# Tuning an antibody Fv against a bacterial cold-shock protein

The starting design is an antibody Fv whose heavy chain (HC) and light chain (LC) sit across a short helix and nearby loops and strands of a bacterial cold-shock protein. Every structure and outcome described here comes from computation, and none has been measured.

Target: MITGTVKFFNADKGYGFITPESGGGDAFVHISAVERAGMSTLNKDQRVSYEMETDRRGKTSAVNLQAA

Starting design: VH: QVQLVQSGAEVKKPGASVKVSCKASGYTFTRNLFHWVRQAPGQGLEWMGYINFGNGYTKYNEKFKGKATMTSDTSASTAYMELSSLRSDDTAVYYCARFSPDSVAFLYWGQGTTVTVSS VL: DIVMTQSPSTLSASVGDRVTITCKASQSIDEYLAWYQQKPGKAPKLLISDADILQSGVPSRFSGSGSGTEFTLTISSLQPDDFATYFCQQGFTAIKTFGQGTKLEIK

The predicted pose of the binder on its target:
Amino acid sequence: MITGTVKFFNADKGYGFITPESGGGDAFVHISAVERAGMSTLNKDQRVSYEMETDRRGKTSAVNLQAA
Amino acid sequence: QVQLVQSGAEVKKPGASVKVSCKASGYTFTRNLFHWVRQAPGQGLEWMGYINFGNGYTKYNEKFKGKATMTSDTSASTAYMELSSLRSDDTAVYYCARFSPDSVAFLYWGQGTTVTVSS
Amino acid sequence: DIVMTQSPSTLSASVGDRVTITCKASQSIDEYLAWYQQKPGKAPKLLISDADILQSGVPSRFSGSGSGTEFTLTISSLQPDDFATYFCQQGFTAIKTFGQGTKLEIK
């Protein structure tokens, strides 16, 4: 699990970014991961833990979100 | 298995209100978004909104703001949707639905509640 | 809102036919597309999630493809049980939207 801080999230556009505490570039997060975690949205500056997953199309995103 | 059981059919007059229930059973999930979808006679599916069972947050399709009110009773594992100021064009089947664990696709559906609004 | 447009609206076909139903999105939805089957008086049944993932218990004659803005549902050899209405649905944004439906009728 990686810990990071939500940079922004726009539920109407369906995505946002998380800044990892360890550095290494912002993590893309799609609303599907938020909804699958039982959350409605993410808020700017919210602290979360997550994993990075590369899908079958080569896109890397944050998954398995949890409150940090 | 997850099951969603809805309340029975309702016949109402214009101007009345109706409250539809959706009781969940099966696995305990931490993921508790209960969605509502309507289908007017001979028409397609229309997403109405959801309630987050864990914290009561709601999101409505703009079309149904002021018409629909979504609530929940966590201790009864039941979601509710109330339709107010009923009109004949509110006649429809109303479904509750939940995502599969692995996607944002509706795997679990209630059996539907027919609401008929007629004079 | 993301508009989902299905074609055709009605399709007449015979048992054994190969049929294809198309769903177009008004903007890219990546792979966040589901397909449902609905019979009269019944709730919709999920067939395919994430554009091409066949759900457990769904016959292998059903398949999905596509990404971005254009998606297809294919039934390789129609069976009597397949005459129903089919809907696509996008899950890309918080507001979920469905296509208007495709009614598959016996010829």
């Amino acid at each position: 699990m990686i810990t990071g801080t939500v940079k922004f999230f726009n539920a109407d556009k369906g995505y946002g970014f998380i800044t990892p505490e360890s550095g290494g570039g912002d993590a893309f997060v799609h609303i599907s991961a938020v909804e699958r975690a039982g959350m409605s949205t993410l808020n700017k500056d919210q602290r979360v833990s997550y994993e990075m997953e590369t899908d079958r199309r080569g896109k890397t995103s944050a998954v398995n979100l949890q409150a940090a | 298995q997850v099951q969603l059981v809805q309340s029975g059919a309702e016949v109402k007059k214009p101007g009345a209100s109706v409250k539809v229930s959706c009781k969940a059973s099966g696995y305990t999930f931490t993921r508790n978004l209960f969605h509502w979808v309507r289908q007017a006679p001979g028409q397609g599916l229309e997403w109405m909104g959801y309630i987050n069972f864990g914290n009561g947050y709601t999101k409505y399709n703009e079309k149904f703001k002021g018409k629909a009110t979504m609530t929940s009773d966590t201790s009864a594992s039941t979601a509710y949707m109330e339709l107010s100021s009923l009109r004949s064009d509110d006649t429809a089947v109303y479904y509750c639905a939940r995502f599969s664990p692995d996607s944002v696709a509706f795997l679990y559906w209630g059996q539907g509640t027919t609401v008929t609004v007629s004079s | 809102d993301i508009v989902m447009t299905q074609s055709p609206s009605t399709l007449s076909a015979s048992v054994g036919d190969r049929v294809t139903i198309t769903c177009k999105a008004s903007q890219s939805i990546d792979e966040y597309l589901a397909w449902y089957q609905q019979k009269p008086g019944k709730a919709p049944k999920l067939l395919i999630s994430d554009a091409d993932i066949l759900q457990s218990g769904v016959p292998s004659r059903f398949s999905g493809s596509g990404s971005g803005t254009e998606f297809t549902l294919t039934i390789s050899s129609l069976q009597p049980d397949d005459f129903a209405t089919y809907f696509c649905q996008q899950g890309f944004t918080a507001i979920k939207t469905f296509g208007q439906g495709t009614k598959l009728e016996i010829k």

Numbering runs sequentially along each chain and follows no antibody scheme. Binder residues carry HC or LC, and residues without a prefix belong to the target.

On the target's helix, E35 forms a salt bridge with LC K96, while HC L33, HC F99 and HC V104 pack around it. Just beyond the helix, HC Y50 and HC Y57 rest against S40. LC Y32 and LC F92 meet H30. Charges pair up elsewhere: HC K59 with D12, LC D30 with the target's K59, and LC D52 with R56 and R57. Each trial is compared with the incumbent, the best design so far.

## 1. LC I53Y

The substitution LC I53Y ranks worse than the starting design. The isoleucine, in CDR-L2, only grazes R56. A tyrosine could in principle stack against that arginine, but the variant cannot be placed reliably on the target, so its contacts offer no explanation.

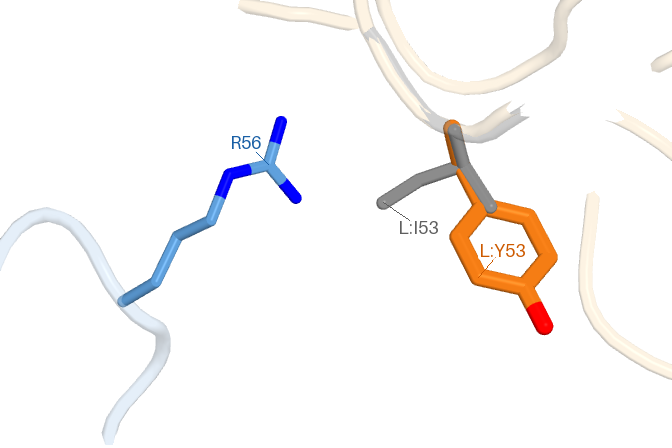
LC I53Y is laid onto the earlier design's pose beside R56, with the old side chain gray, the new one orange and the target blue. In every panel, a dashed line is a polar contact in that particular model; the text goes by what most predictions agree on, which may be fewer bonds.

## 2. LC D30Y/D52S

The calculation disfavors LC D30Y/D52S. In the incumbent, LC D30 in CDR-L1 forms a salt bridge with the target's K59, and LC D52 in CDR-L2 pairs with R56 and R57. Neutral side chains cannot keep these pairings, and no dependable pose emerges. Lost charge complementarity is a likely cause, although the effects of the two substitutions cannot be separated.

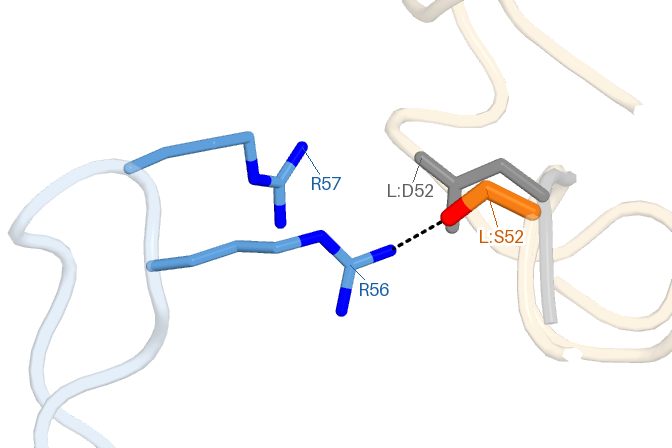
LC D52S is shown with R56 and R57.

## 3. LC E31N

LC E31N is inferior by the score. This CDR-L1 glutamate lies near D55, so removing its charge might be expected to relieve repulsion. Yet the variant's placement is uncertain, leaving no new contacts to inspect. Perhaps attraction to the basic residues around D55 outweighs that repulsion.

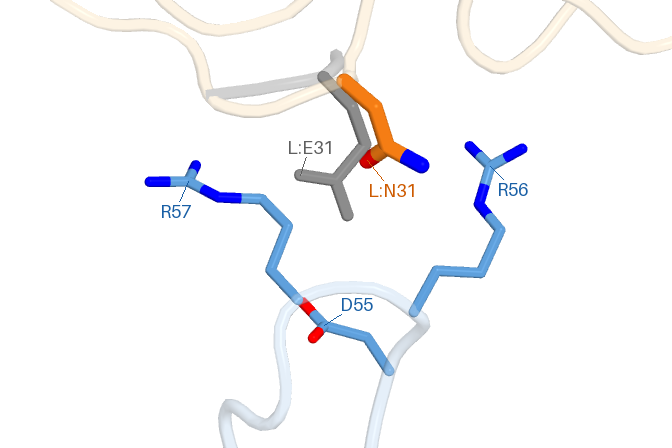
LC E31N is shown near D55, R56 and R57.

## 4. LC Y32H

With LC Y32H, the design ranks about the same, and the incumbent stays. The CDR-L1 tyrosine hydrogen-bonds to H30 and lies against H30 and S32. The smaller histidine keeps the interactions with H30 but loses S32. Elsewhere, R36 gains a backbone hydrogen bond with HC D102 and loses its bond to HC R31. These exchanges may roughly cancel.

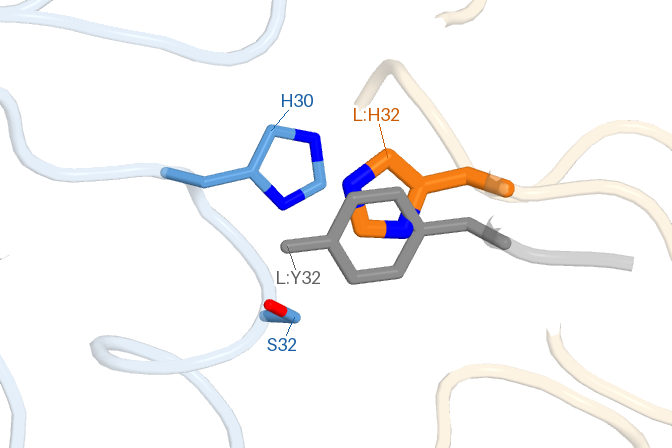
LC Y32H is shown with H30 and S32.

## 5. LC F92I

LC F92I ranks worse. The CDR-L3 phenylalanine rests against H30 and makes a backbone hydrogen bond to it, whereas the isoleucine variant has no trustworthy pose. Isoleucine is also hydrophobic, but it branches right next to the backbone, a shape that may fit poorly here.

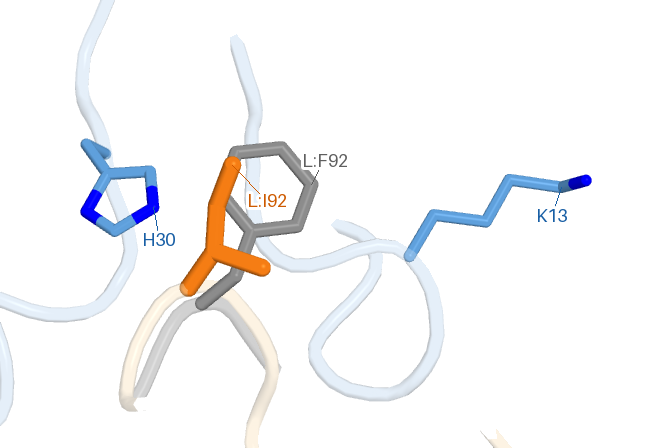
LC F92I is shown with K13 and H30.

## 6. LC A94F

Also in CDR-L3, LC A94F is disfavored by the calculation. The alanine touches A11, and their backbones share a hydrogen bond. Such a close approach probably leaves little room for a phenyl ring, though the variant's placement is too uncertain to confirm a clash.

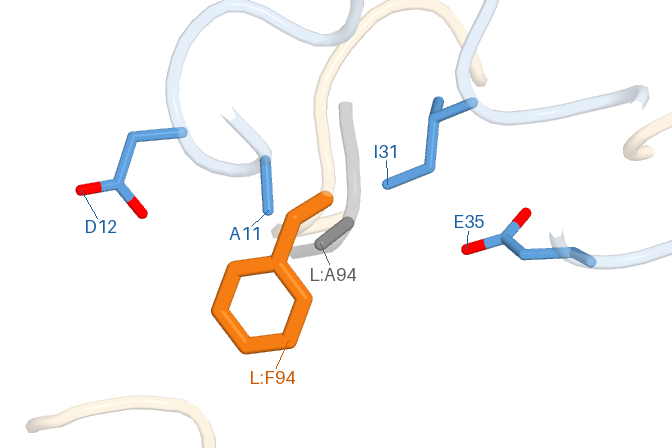
LC A94F is shown among A11, D12, I31 and E35.

## 7. HC L33V

By the score, HC L33V is inferior to the incumbent. The leucine extends from CDR-H1 to pack against E35. Valine is a carbon shorter and may fail to reach that surface. This remains an inference, because the variant yields no reliable arrangement of the complex.

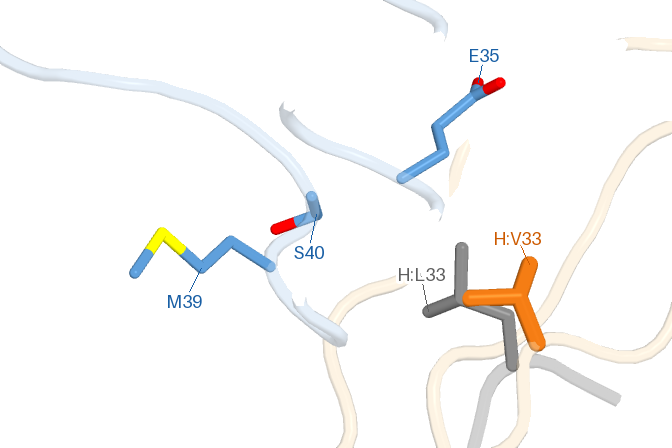
HC L33V is shown with E35, M39 and S40.

## 8. LC F92H

LC F92H leaves the ranking essentially unchanged and is not kept. Phenylalanine offers H30 packing and a backbone hydrogen bond, while histidine hydrogen-bonds to it without the packing. A polar ring seems an acceptable substitute, suggesting that hydrophobicity alone is not what this position needs.

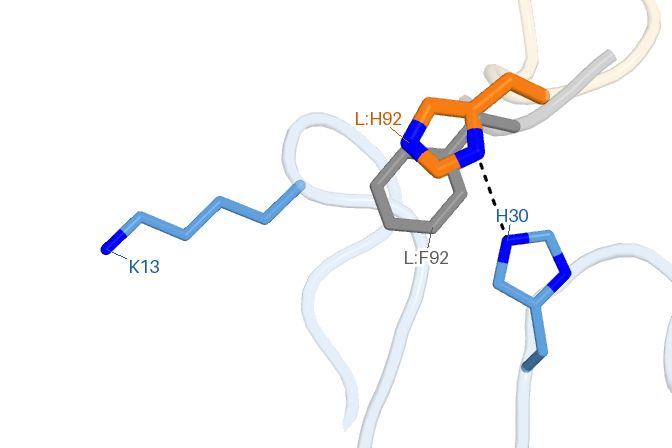
LC F92H is shown beside K13 and H30.

## 9. LC K96A

The design ranks worse with LC K96A. The CDR-L3 lysine forms a salt bridge with E35, which alanine cannot do, and the variant has no well-defined pose. A glutamate surrounded by hydrophobic side chains has less access to water, so it plausibly depends on a nearby positive charge. The starting design remains the incumbent.

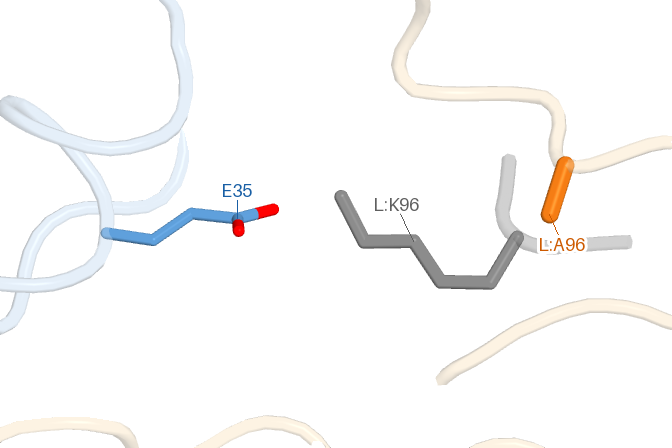
LC K96A is shown with E35.

## 10. HC N55E/LC F92M

Together, HC N55E/LC F92M rank better, and both pass into the new incumbent. In CDR-H2, the asparagine has no consistent target contact, but the longer glutamate reaches S40 and hydrogen-bonds to it. The flexible, unbranched methionine preserves phenylalanine's packing and backbone hydrogen bond with H30. Meanwhile, HC R31 stops packing against R36. The new bond to S40 is a plausible source of the gain, but neither substitution is tested alone.

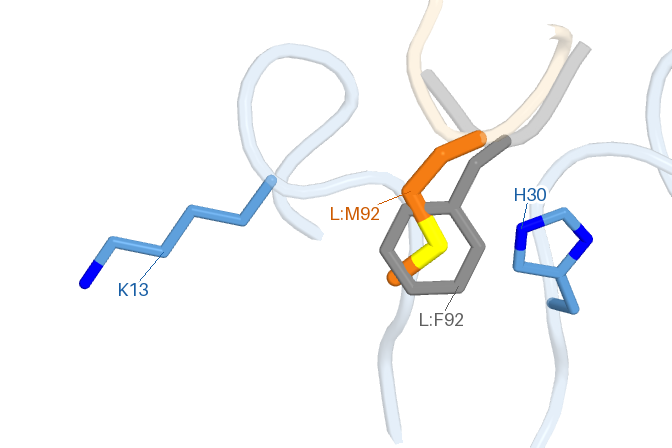
LC F92M is shown with K13 and H30.

## 11. LC A51D

LC A51D comes out roughly level with the new incumbent and is left behind. The CDR-L2 alanine only brushes R57, while aspartate forms a salt bridge with it. An added ion pair need not help: the cost of stripping water from the charges may offset their attraction, and LC D52 already offers R57 a partner.

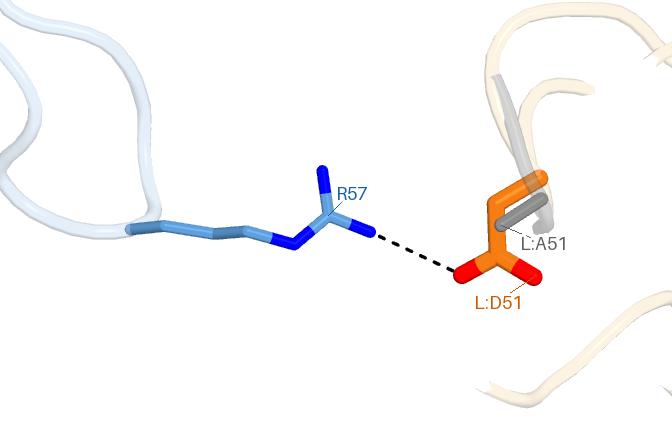
LC A51D is shown beside R57.

## 12. HC L33F

HC L33F is far superior by the score and joins the incumbent. Where leucine packs against E35 alone, phenylalanine also covers G38, M39 and S40. Other contacts follow, with HC E55 settling against M39 and HC V104 regaining its packing against E35. The broad ring appears to fill space between the helix and the following loop. That reading also fits the poorer result with the smaller valine.

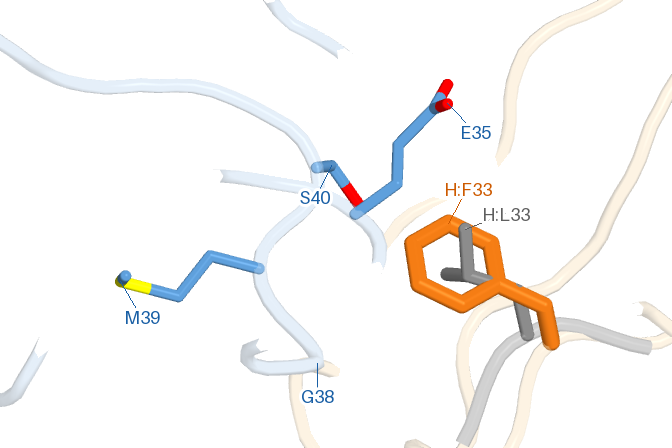
HC L33F is shown with E35, G38, M39 and S40.

## 13. HC R31F

The calculation finds little to choose between HC R31F and the incumbent, so arginine stays. By now this CDR-H1 residue rests against G38, and the phenylalanine replacing it makes no persistent target contact. The arginine's contact therefore seems to contribute little in this design.

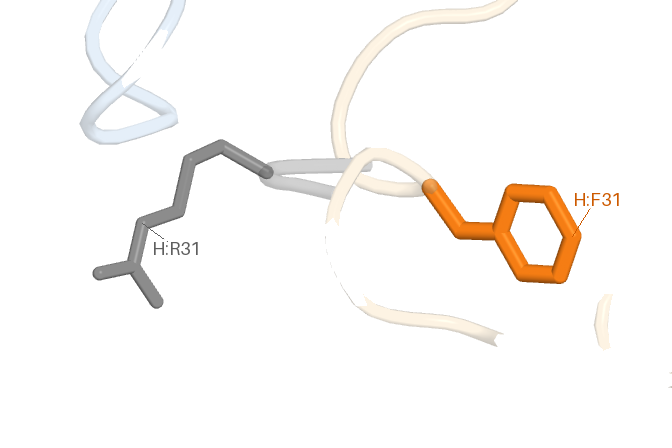
HC R31F is shown with the old binder laid onto the new pose and no target residue close enough to draw.

## 14. HC Y50G/LC I95T

HC Y50G/LC I95T ranks far worse and is discarded. The CDR-H2 tyrosine packs against S40 and hydrogen-bonds to it, while the CDR-L3 isoleucine scarcely reaches D12. Neither replacement holds a contact with the target. The losses also spread: HC F33 leaves G38, HC N52 loses its hydrogen bond to S40, and HC E55 no longer packs against M39. The tyrosine may brace its neighbors against this loop, although the paired substitutions prevent assigning the whole loss to it.

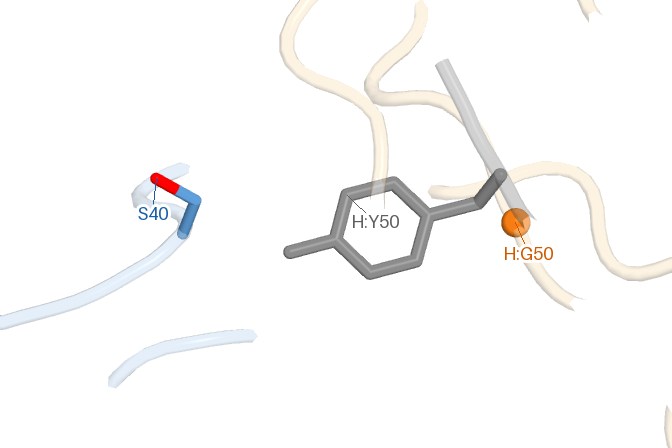
HC Y50G is shown with S40.

## 15. LC Y32H

Applied to the current incumbent, LC Y32H is favored by the calculation and kept. Here the tyrosine only packs against H30, whereas histidine both packs and hydrogen-bonds. In trial 4, the tyrosine already made that bond and also touched S32, so histidine arguably had less to add and more to lose. The value of a substitution can depend on the design around it.

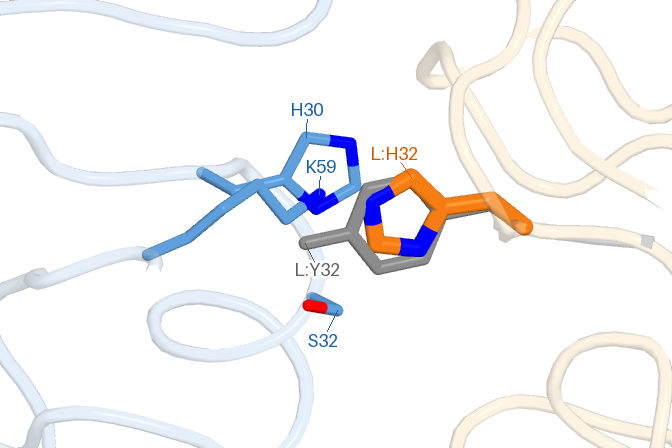
LC Y32H is shown with the target's H30, S32 and K59.

## The resulting design

The best design carries HC L33F/N55E and LC Y32H/F92M. It ranks far better than the start, and its interface is predicted with confidence.

Final design: VH: QVQLVQSGAEVKKPGASVKVSCKASGYTFTRNFFHWVRQAPGQGLEWMGYINFGEGYTKYNEKFKGKATMTSDTSASTAYMELSSLRSDDTAVYYCARFSPDSVAFLYWGQGTTVTVSS VL: DIVMTQSPSTLSASVGDRVTITCKASQSIDEHLAWYQQKPGKAPKLLISDADILQSGVPSRFSGSGSGTEFTLTISSLQPDDFATYFCQQGMTAIKTFGQGTKLEIK

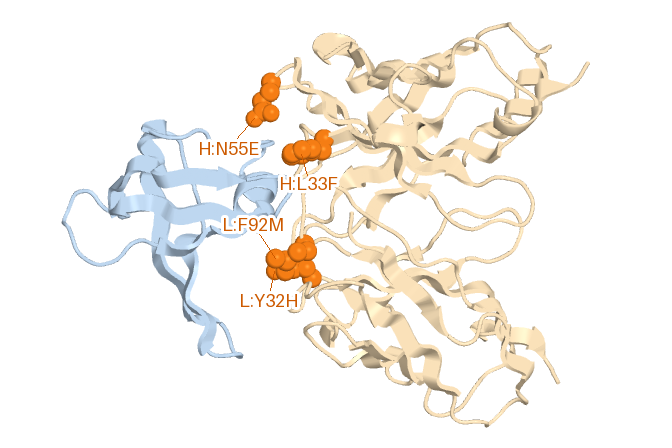
The whole final complex is shown with the target pale blue, the binder pale orange and side chains that differ from the start as orange spheres.

## What this target wants from a binder

The predictions favor close coverage of the target from E35 through S40. The clearest gain comes from a large aromatic side chain, HC F33. Around it, the preferred design offers S40 hydrogen-bonding partners in HC Y50, HC N52 and HC E55, although the glutamate's benefit is seen only alongside LC M92.

At H30, the calculation prefers a small polar ring, LC H32, once the other retained substitutions are present. LC position 92 accommodates phenylalanine, histidine or methionine, none of which branches next to the backbone. The predictions also favor keeping complementary charges, with LC K96 facing E35 and the acidic LC D30, LC E31 and LC D52 facing the target's R56, R57 and K59.

The changes to avoid, by these predictions, are neutralizing those charges, shortening HC position 33, and placing isoleucine at LC position 92 or bulky rings at LC positions 53 and 94. Removing the side chain of HC Y50 is probably costly too. Extra charge at LC position 51 or a ring at HC position 31 brings no computed advantage.